The target was an HTH marR-type domain-containing protein from Bacilli.

Target sequence: MSFQNGFFHHNLQFSRSFTKKLNEQLAKVDLFHSQWSIVYYLYQFGCSTLVEISTYLDVEKPTVTRTVNRLEELDLIEQIPGKDKRERRIQLTESGLRTYQEAKKVVEEFELQLMSGLAEEDREATLRTLIFLKEKLKQ

Starting binder: DEFLDDYVKEAREFLEYNFGNFLDVFESEEALRDYVAKNIRNKEDFQRFLEEVMEAYLAAIKAQ

Computed backbone of the complex, before any changes:
Amino acid sequence: MSFQNGFFHHNLQFSRSFTKKLNEQLAKVDLFHSQWSIVYYLYQFGCSTLVEISTYLDVEKPTVTRTVNRLEELDLIEQIPGKDKRERRIQLTESGLRTYQEAKKVVEEFELQLMSGLAEEDREATLRTLIFLKEKLKQ
Amino acid sequence: DEFLDDYVKEAREFLEYNFGNFLDVFESEEALRDYVAKNIRNKEDFQRFLEEVMEAYLAAIKAQ
Repeated sequence: MSFQNGFFHHNLQFSRSFTKKLNEQLAKVDLFHSQWSIVYYLYQFGCSTLVEISTYLDVEKPTVTRTVNRLEELDLIEQIPGKDKRERRIQLTESGLRTYQEAKKVVEEFELQLMSGLAEEDREATLRTLIFLKEKLKQ
Repeated sequence: DEFLDDYVKEAREFLEYNFGNFLDVFESEEALRDYVAKNIRNKEDFQRFLEEVMEAYLAAIKAQ
């Protein structure tokens, strides 16, 4: 209630709209943004555990597990033996790497169009604000 | 009951994460709760529900 201009209200609305629009773009490659997030993570960091993914994405483990199971059914990821056999370690398959490359083009085009016309200083200031507030929530 | 609360919480989190807003699928949290209470008796029902919602959502996007 401290912000009469609706700062947090608009942030929540943007997040919902962005997710919906990103899903519409990703439908071109038969992915949801949730699946893309995991595929992207695995491309960037390689073989990883479900806990590592859950922590990085700040998403509840049951939700990550269900998303990973679906990606495995689609043959986009595969389980490999970890150092601890009770720990699920996953990585992208060859098919997953190809899907990553296709999805990356779709996502980058969408993001570029969305950012078109936005002044760089406004983008940078907004990012700093979001990072600052995110860190405050951890305290 | 406690199992109902757990399923509703997990469903809400899953739908919010995947679609951005569970209210695009259900009119309210109470509507989601009513659906779960009527239709979800076990883990197999729950898994099928989530898969069907994801498939329906993707199909709706592609039809646009």

All structures and changes in binding described here were computed, and none was measured.

The first candidate carried the binder mutations E13D and Y57V. Glu13, in helix 1, had rested against the target's like-charged Glu60, and Tyr57, in helix 3, against its Phe32. The pair was predicted to be harmful, so the starting design remained the parent, the best design so far. No reliable complex emerged, and neither mutation could be blamed alone.

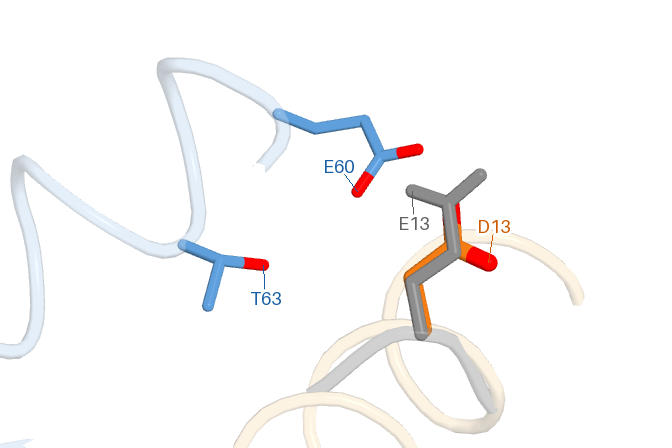
E13D overlaid on the parent's pose, with the old side chain gray, the new one orange, and target Glu60 and Thr63 blue. In every panel, a dashed line is a polar contact in that particular model; the text goes by what most predictions agree on, which may be fewer bonds.

Y17S and K62Q came next. In helix 1, Tyr17 had touched target His33, Ser34, Val59 and Thr63, with a backbone hydrogen bond to His33; in helix 3, Lys62 had formed a salt bridge with target Asp30. By the model, this candidate was less likely to bind. Its placement was uncertain, perhaps for want of the ring, the charge or both.

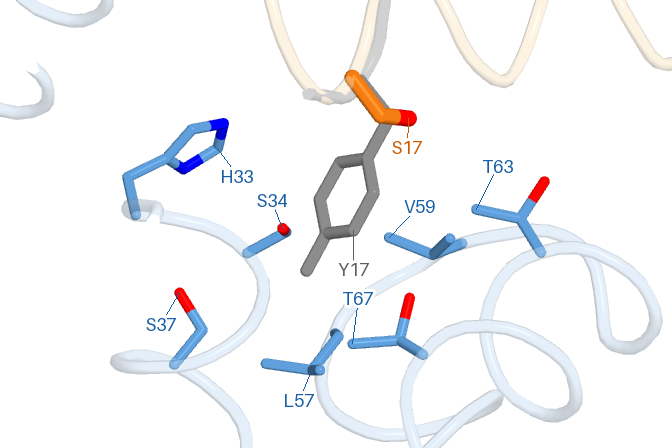
Y17S on the parent's pose, near target His33, Ser34, Val59 and Thr63.

N18H replaced a helix 1 asparagine that made a hydrogen bond to target Ser34 and a backbone one to Asn23. The mutation was expected to reduce affinity. The model settled on no clear arrangement; histidine may have been too bulky for this polar site.

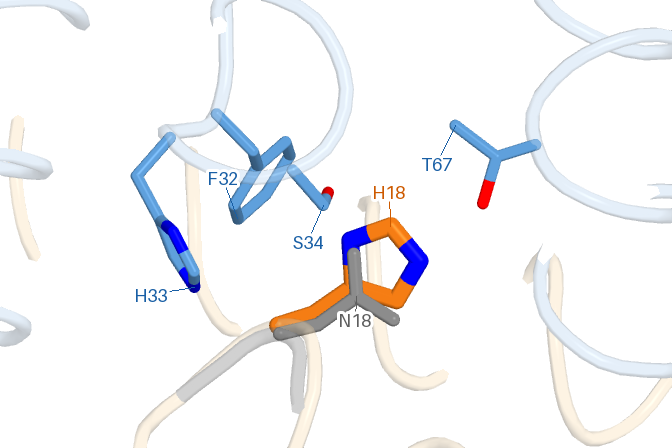
N18H on the parent's pose, near target Phe32, His33 and Ser34.

E10R reversed the charge of a helix 1 glutamate paired with target Arg66. It was predicted to be harmful. No dependable structure resulted, but an attraction had presumably become a repulsion.

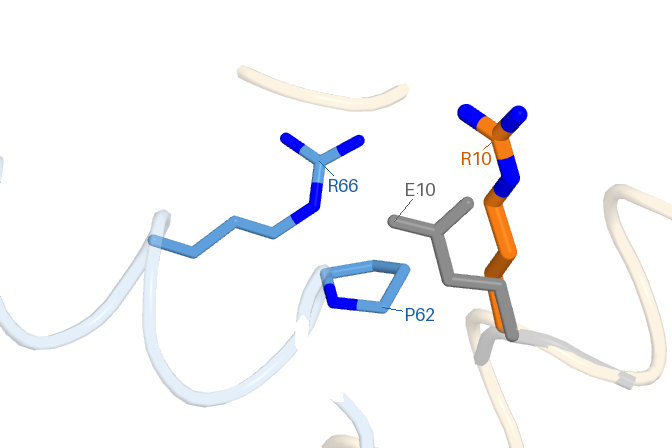
E10R on the parent's pose, near target Pro62 and Arg66.

Y57L exchanged the tyrosine lying against target Phe32 for leucine. The model judged binding less likely and could not place the binder with confidence. Since the valine-bearing candidate had also fared poorly, this position may need a large aromatic side chain.

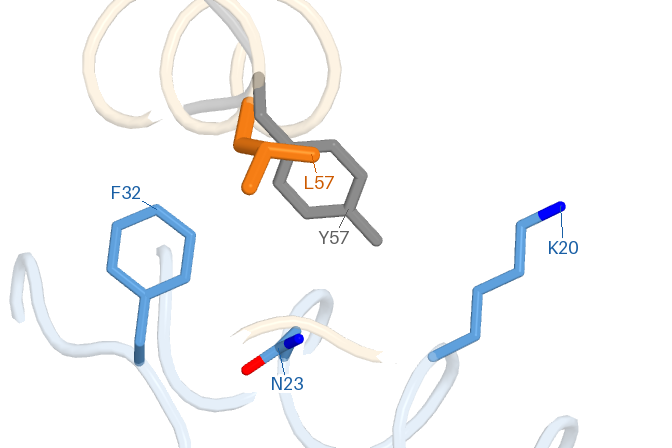
Y57L on the parent's pose, near target Lys20, Asn23 and Phe32.

Q47D altered a helix 3 glutamine hydrogen-bonded to target Arg66. This candidate was expected to enhance affinity greatly, and it became the parent. Asp47 formed a salt bridge with Arg66, and that charge pairing probably drove the gain. Elsewhere, binder Phe14 reached target Thr63 and binder Glu16 paired with target Arg16, although binder Lys43 now lay near the like-charged Arg66.

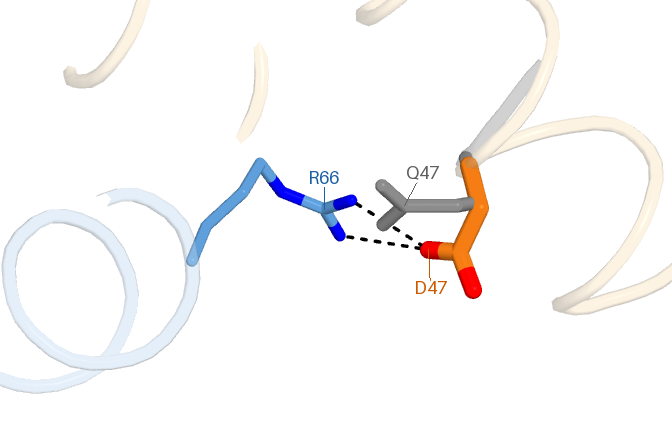
Q47D beside target Arg66.

F14Y and M54L were made together. Phe14, in helix 1, had leaned on target Thr63 and Arg66, and Met54, in helix 3, on target Phe32. The combination was predicted to be helpful, and both mutations were carried forward. The new residues kept the same partners, while binder Glu51 and Glu55 gained salt bridges to target Arg70 and binder Ile61 left target Asp30's neighbouring helix at Asn23. This candidate alone could not show which mutation mattered.

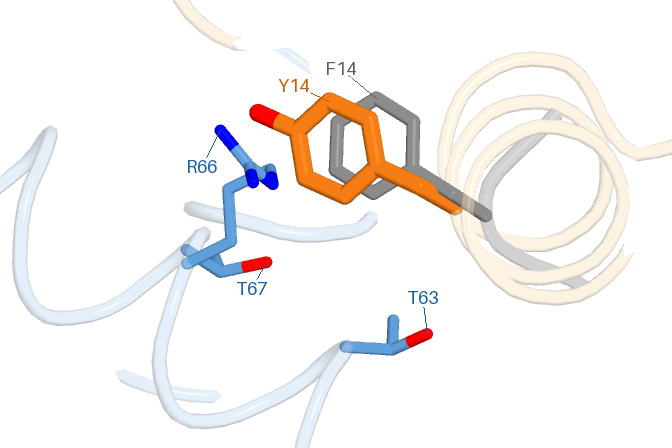
F14Y with target Thr63, Arg66 and Thr67.

Y14F removed the hydroxyl from the ring touching target Thr63 and Arg66, leaving binder Leu54 in place. Binding became far less likely, by the model. Phe14 retained only Arg66, and the bridge from binder Glu51 to target Arg70 disappeared. The hydroxyl may have helped seat the ring, though no hydrogen bond to it was seen.

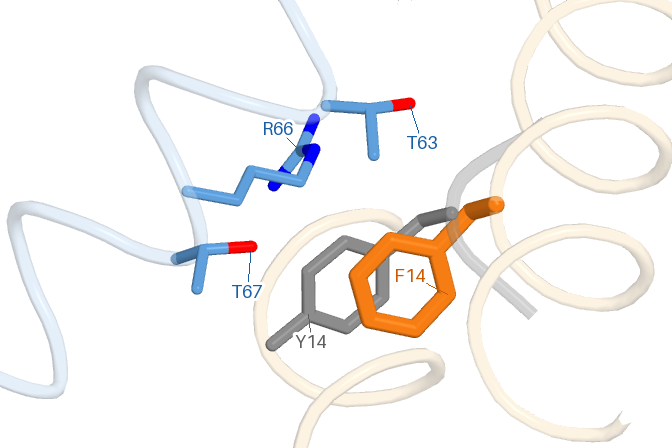
Y14F with target Thr63, Arg66 and Thr67.

L54S put serine where leucine had met target Phe32. A large reduction in affinity was expected. Ser54 still touched Phe32 and binder Ile61 regained target Asn23, but binder Tyr14 and Glu51 lost target Thr63 and Arg70, respectively. A small polar side chain probably covered the phenyl ring poorly and let the binder shift.

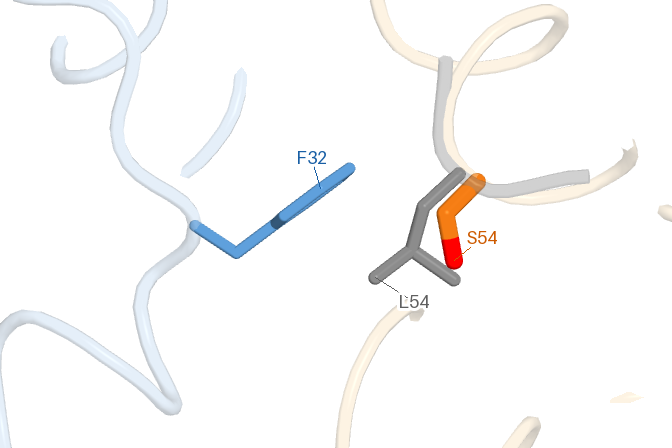
L54S beside target Phe32.

Another candidate combined F19E and G20K. Phe19, in helix 1, had rested on target Phe32, while Gly20, in the following loop, only grazed target Arg16 and Thr19. Together the mutations were predicted to be very harmful, and they gave no trustworthy complex. Charge beside an aromatic ring, lysine near an arginine, or the loss of glycine's flexibility could each have contributed.

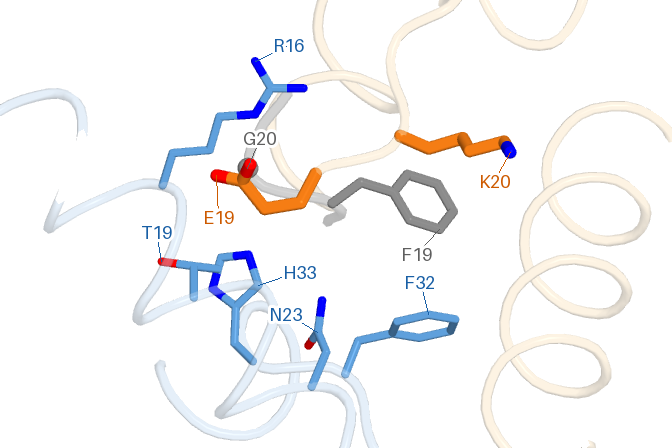
F19E and G20K with target Arg16, Thr19 and Phe32.

L54M returned methionine to the site where leucine contacted target Phe32. It was predicted to be harmless, and the parent kept leucine. Met54 held the same contact; binder Ile61 regained target Asn23, and binder Glu55 lost target Arg70. Either hydrophobic residue seemed adequate, which pointed to F14Y as the source of the earlier joint gain.

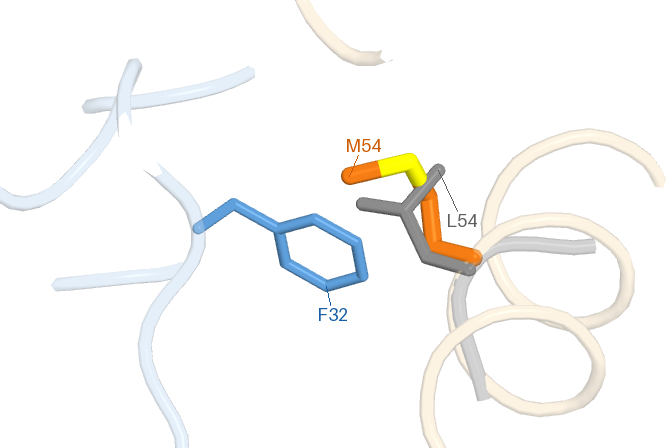
L54M beside target Phe32.

F19L changed another binder residue lying against target Phe32. Expected affinity stayed about the same, and the mutation was not adopted. Leu19 preserved the contact, suggesting that a nonpolar side chain sufficed here without being aromatic.

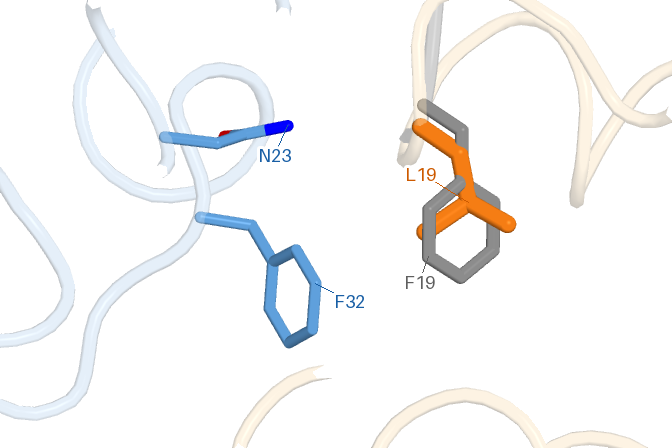
F19L with target Asn23 and Phe32.

D47E lengthened the acidic side chain paired with target Arg66. By the model, the candidate was much less likely to bind. Glu47 kept the salt bridge, but binder Phe46 came away from Arg66 and binder Glu51 from target Arg70. Accommodating the extra methylene probably displaced these neighbours, so reach appeared to matter along with charge.

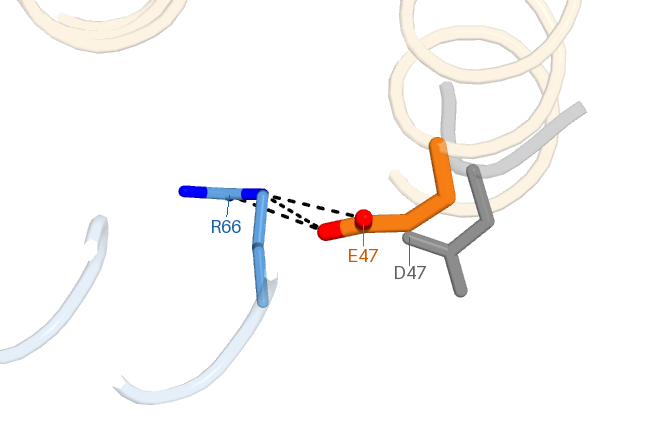
D47E beside target Arg66.

L58M replaced a helix 3 leucine that touched target Ala27 and Phe32. It was expected to enhance affinity and joined the parent. Met58 kept both partners and added Asp30 and Leu31 in the target's loop, plausibly because its longer, flexible chain could follow that surface. Binder Ile61 recovered target Asn23, while binder Glu55 gave up its bridge to target Arg70.

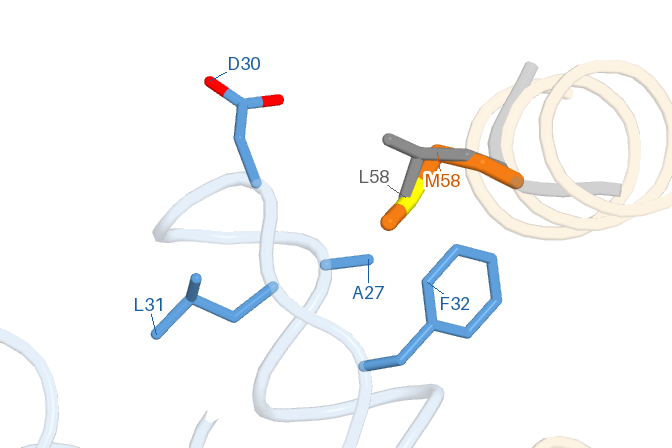
L58M with target Ala27, Asp30, Leu31 and Phe32.

I61N placed an amide in helix 3 where isoleucine had lain across target Asn23, Glu24 and Ala27. The model found the candidate about as likely to bind, and the parent stood. Asn61 touched only Glu24, so the other contacts apparently contributed little.

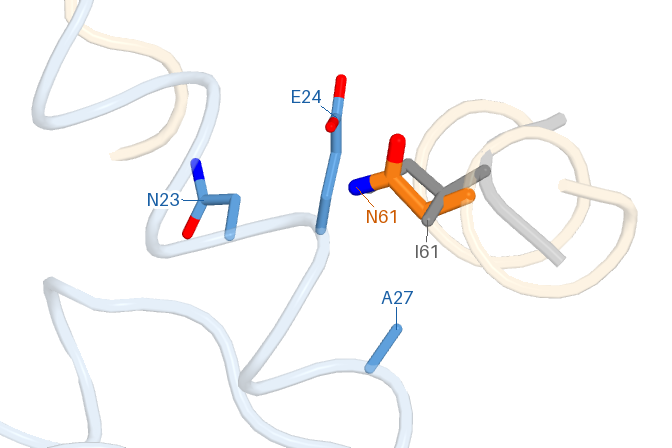
I61N with target Asn23, Glu24 and Ala27.

Y14F was then applied to the Met58 parent, whose tyrosine still met target Thr63 and Arg66. The mutation was predicted to be harmful. Phenylalanine again kept Arg66 and lost Thr63, consistent with a role for the hydroxyl in positioning the ring.

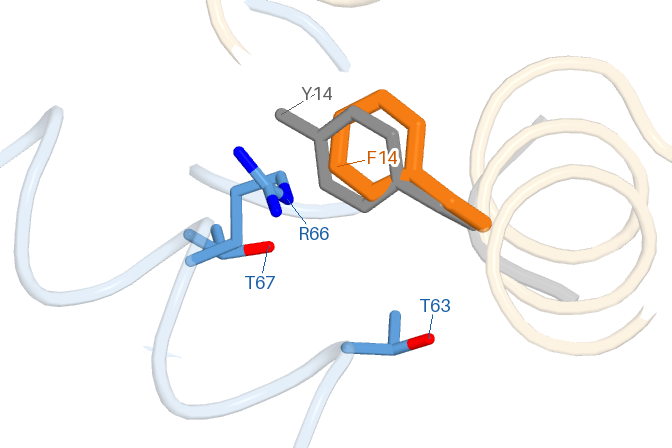
Y14F in the Met58 parent, with target Thr63, Arg66 and Thr67.

Y14F was also paired with F19L, changing both the ring on target Thr63 and Arg66 and a ring on target Phe32. Little change in affinity was expected, and the parent was retained. Here Phe14 held both Thr63 and Arg66, while Leu19 merely brushed target Thr19, Lys20, Asn23 and Phe32. The smaller residue at position 19 may have let phenylalanine settle as tyrosine had, making the hydroxyl's value depend on its surroundings.

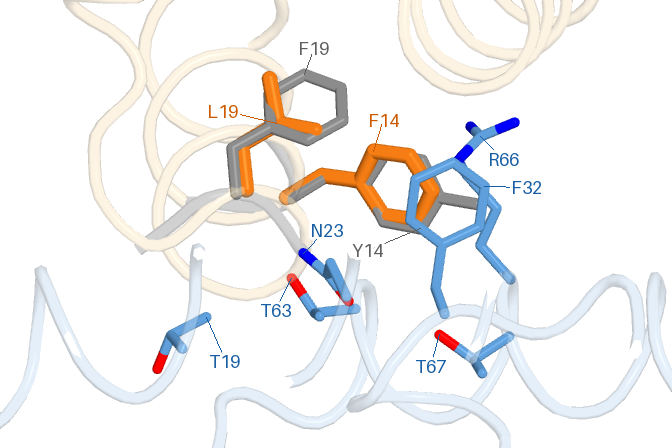
Y14F and F19L with target Thr19, Asn23, Phe32, Thr63 and Arg66.

Y14E substituted a carboxylate for the ring lying on target Thr63 and Arg66. This was predicted to be strongly harmful. Glu14 touched and hydrogen-bonded to Thr63 and formed a salt bridge with Arg66, while binder Glu13 moved off target Glu60. The new polar bonds apparently could not replace an aromatic face against the arginine, perhaps because stripping water from a carboxylate is costly.

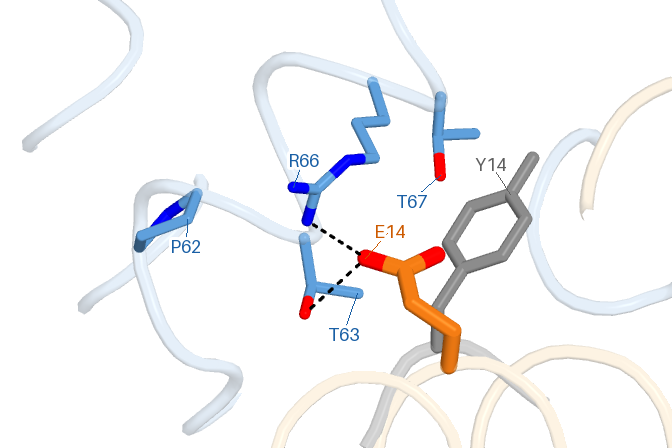
Y14E with target Pro62, Thr63, Arg66 and Thr67.

The best design overall carried F14Y, Q47D, M54L and L58M. By the model, it was far more likely to bind than the start, and its interface was predicted with confidence.

Final binder: DEFLDDYVKEAREYLEYNFGNFLDVFESEEALRDYVAKNIRNKEDFDRFLEEVLEAYMAAIKAQ

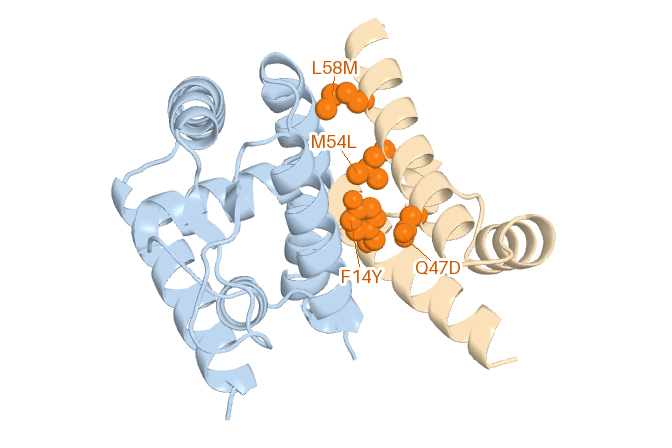
The final complex, with the target pale blue, the binder pale orange, and side chains that differ from the start as orange spheres.

The predictions favored a binder that surrounded target Arg66 with acidic and aromatic groups: a short aspartate at position 47, glutamate at 10, and a ring at 14 that also reached target Thr63, most dependably tyrosine. Around target Phe32 they favored hydrophobic cover, with leucine or methionine at 54, phenylalanine or leucine at 19, tyrosine at 57 and methionine at 58. Binder Asn18 was worth keeping, as probably were Tyr17 and the bridge from Glu51 to target Arg70, though neither was tested alone. Position 61 tolerated a polar residue. The changes to avoid, by the model, were a positive charge at 10, glutamate at 14 or 47, histidine at 18, a small polar residue at 54 and an aliphatic one at 57.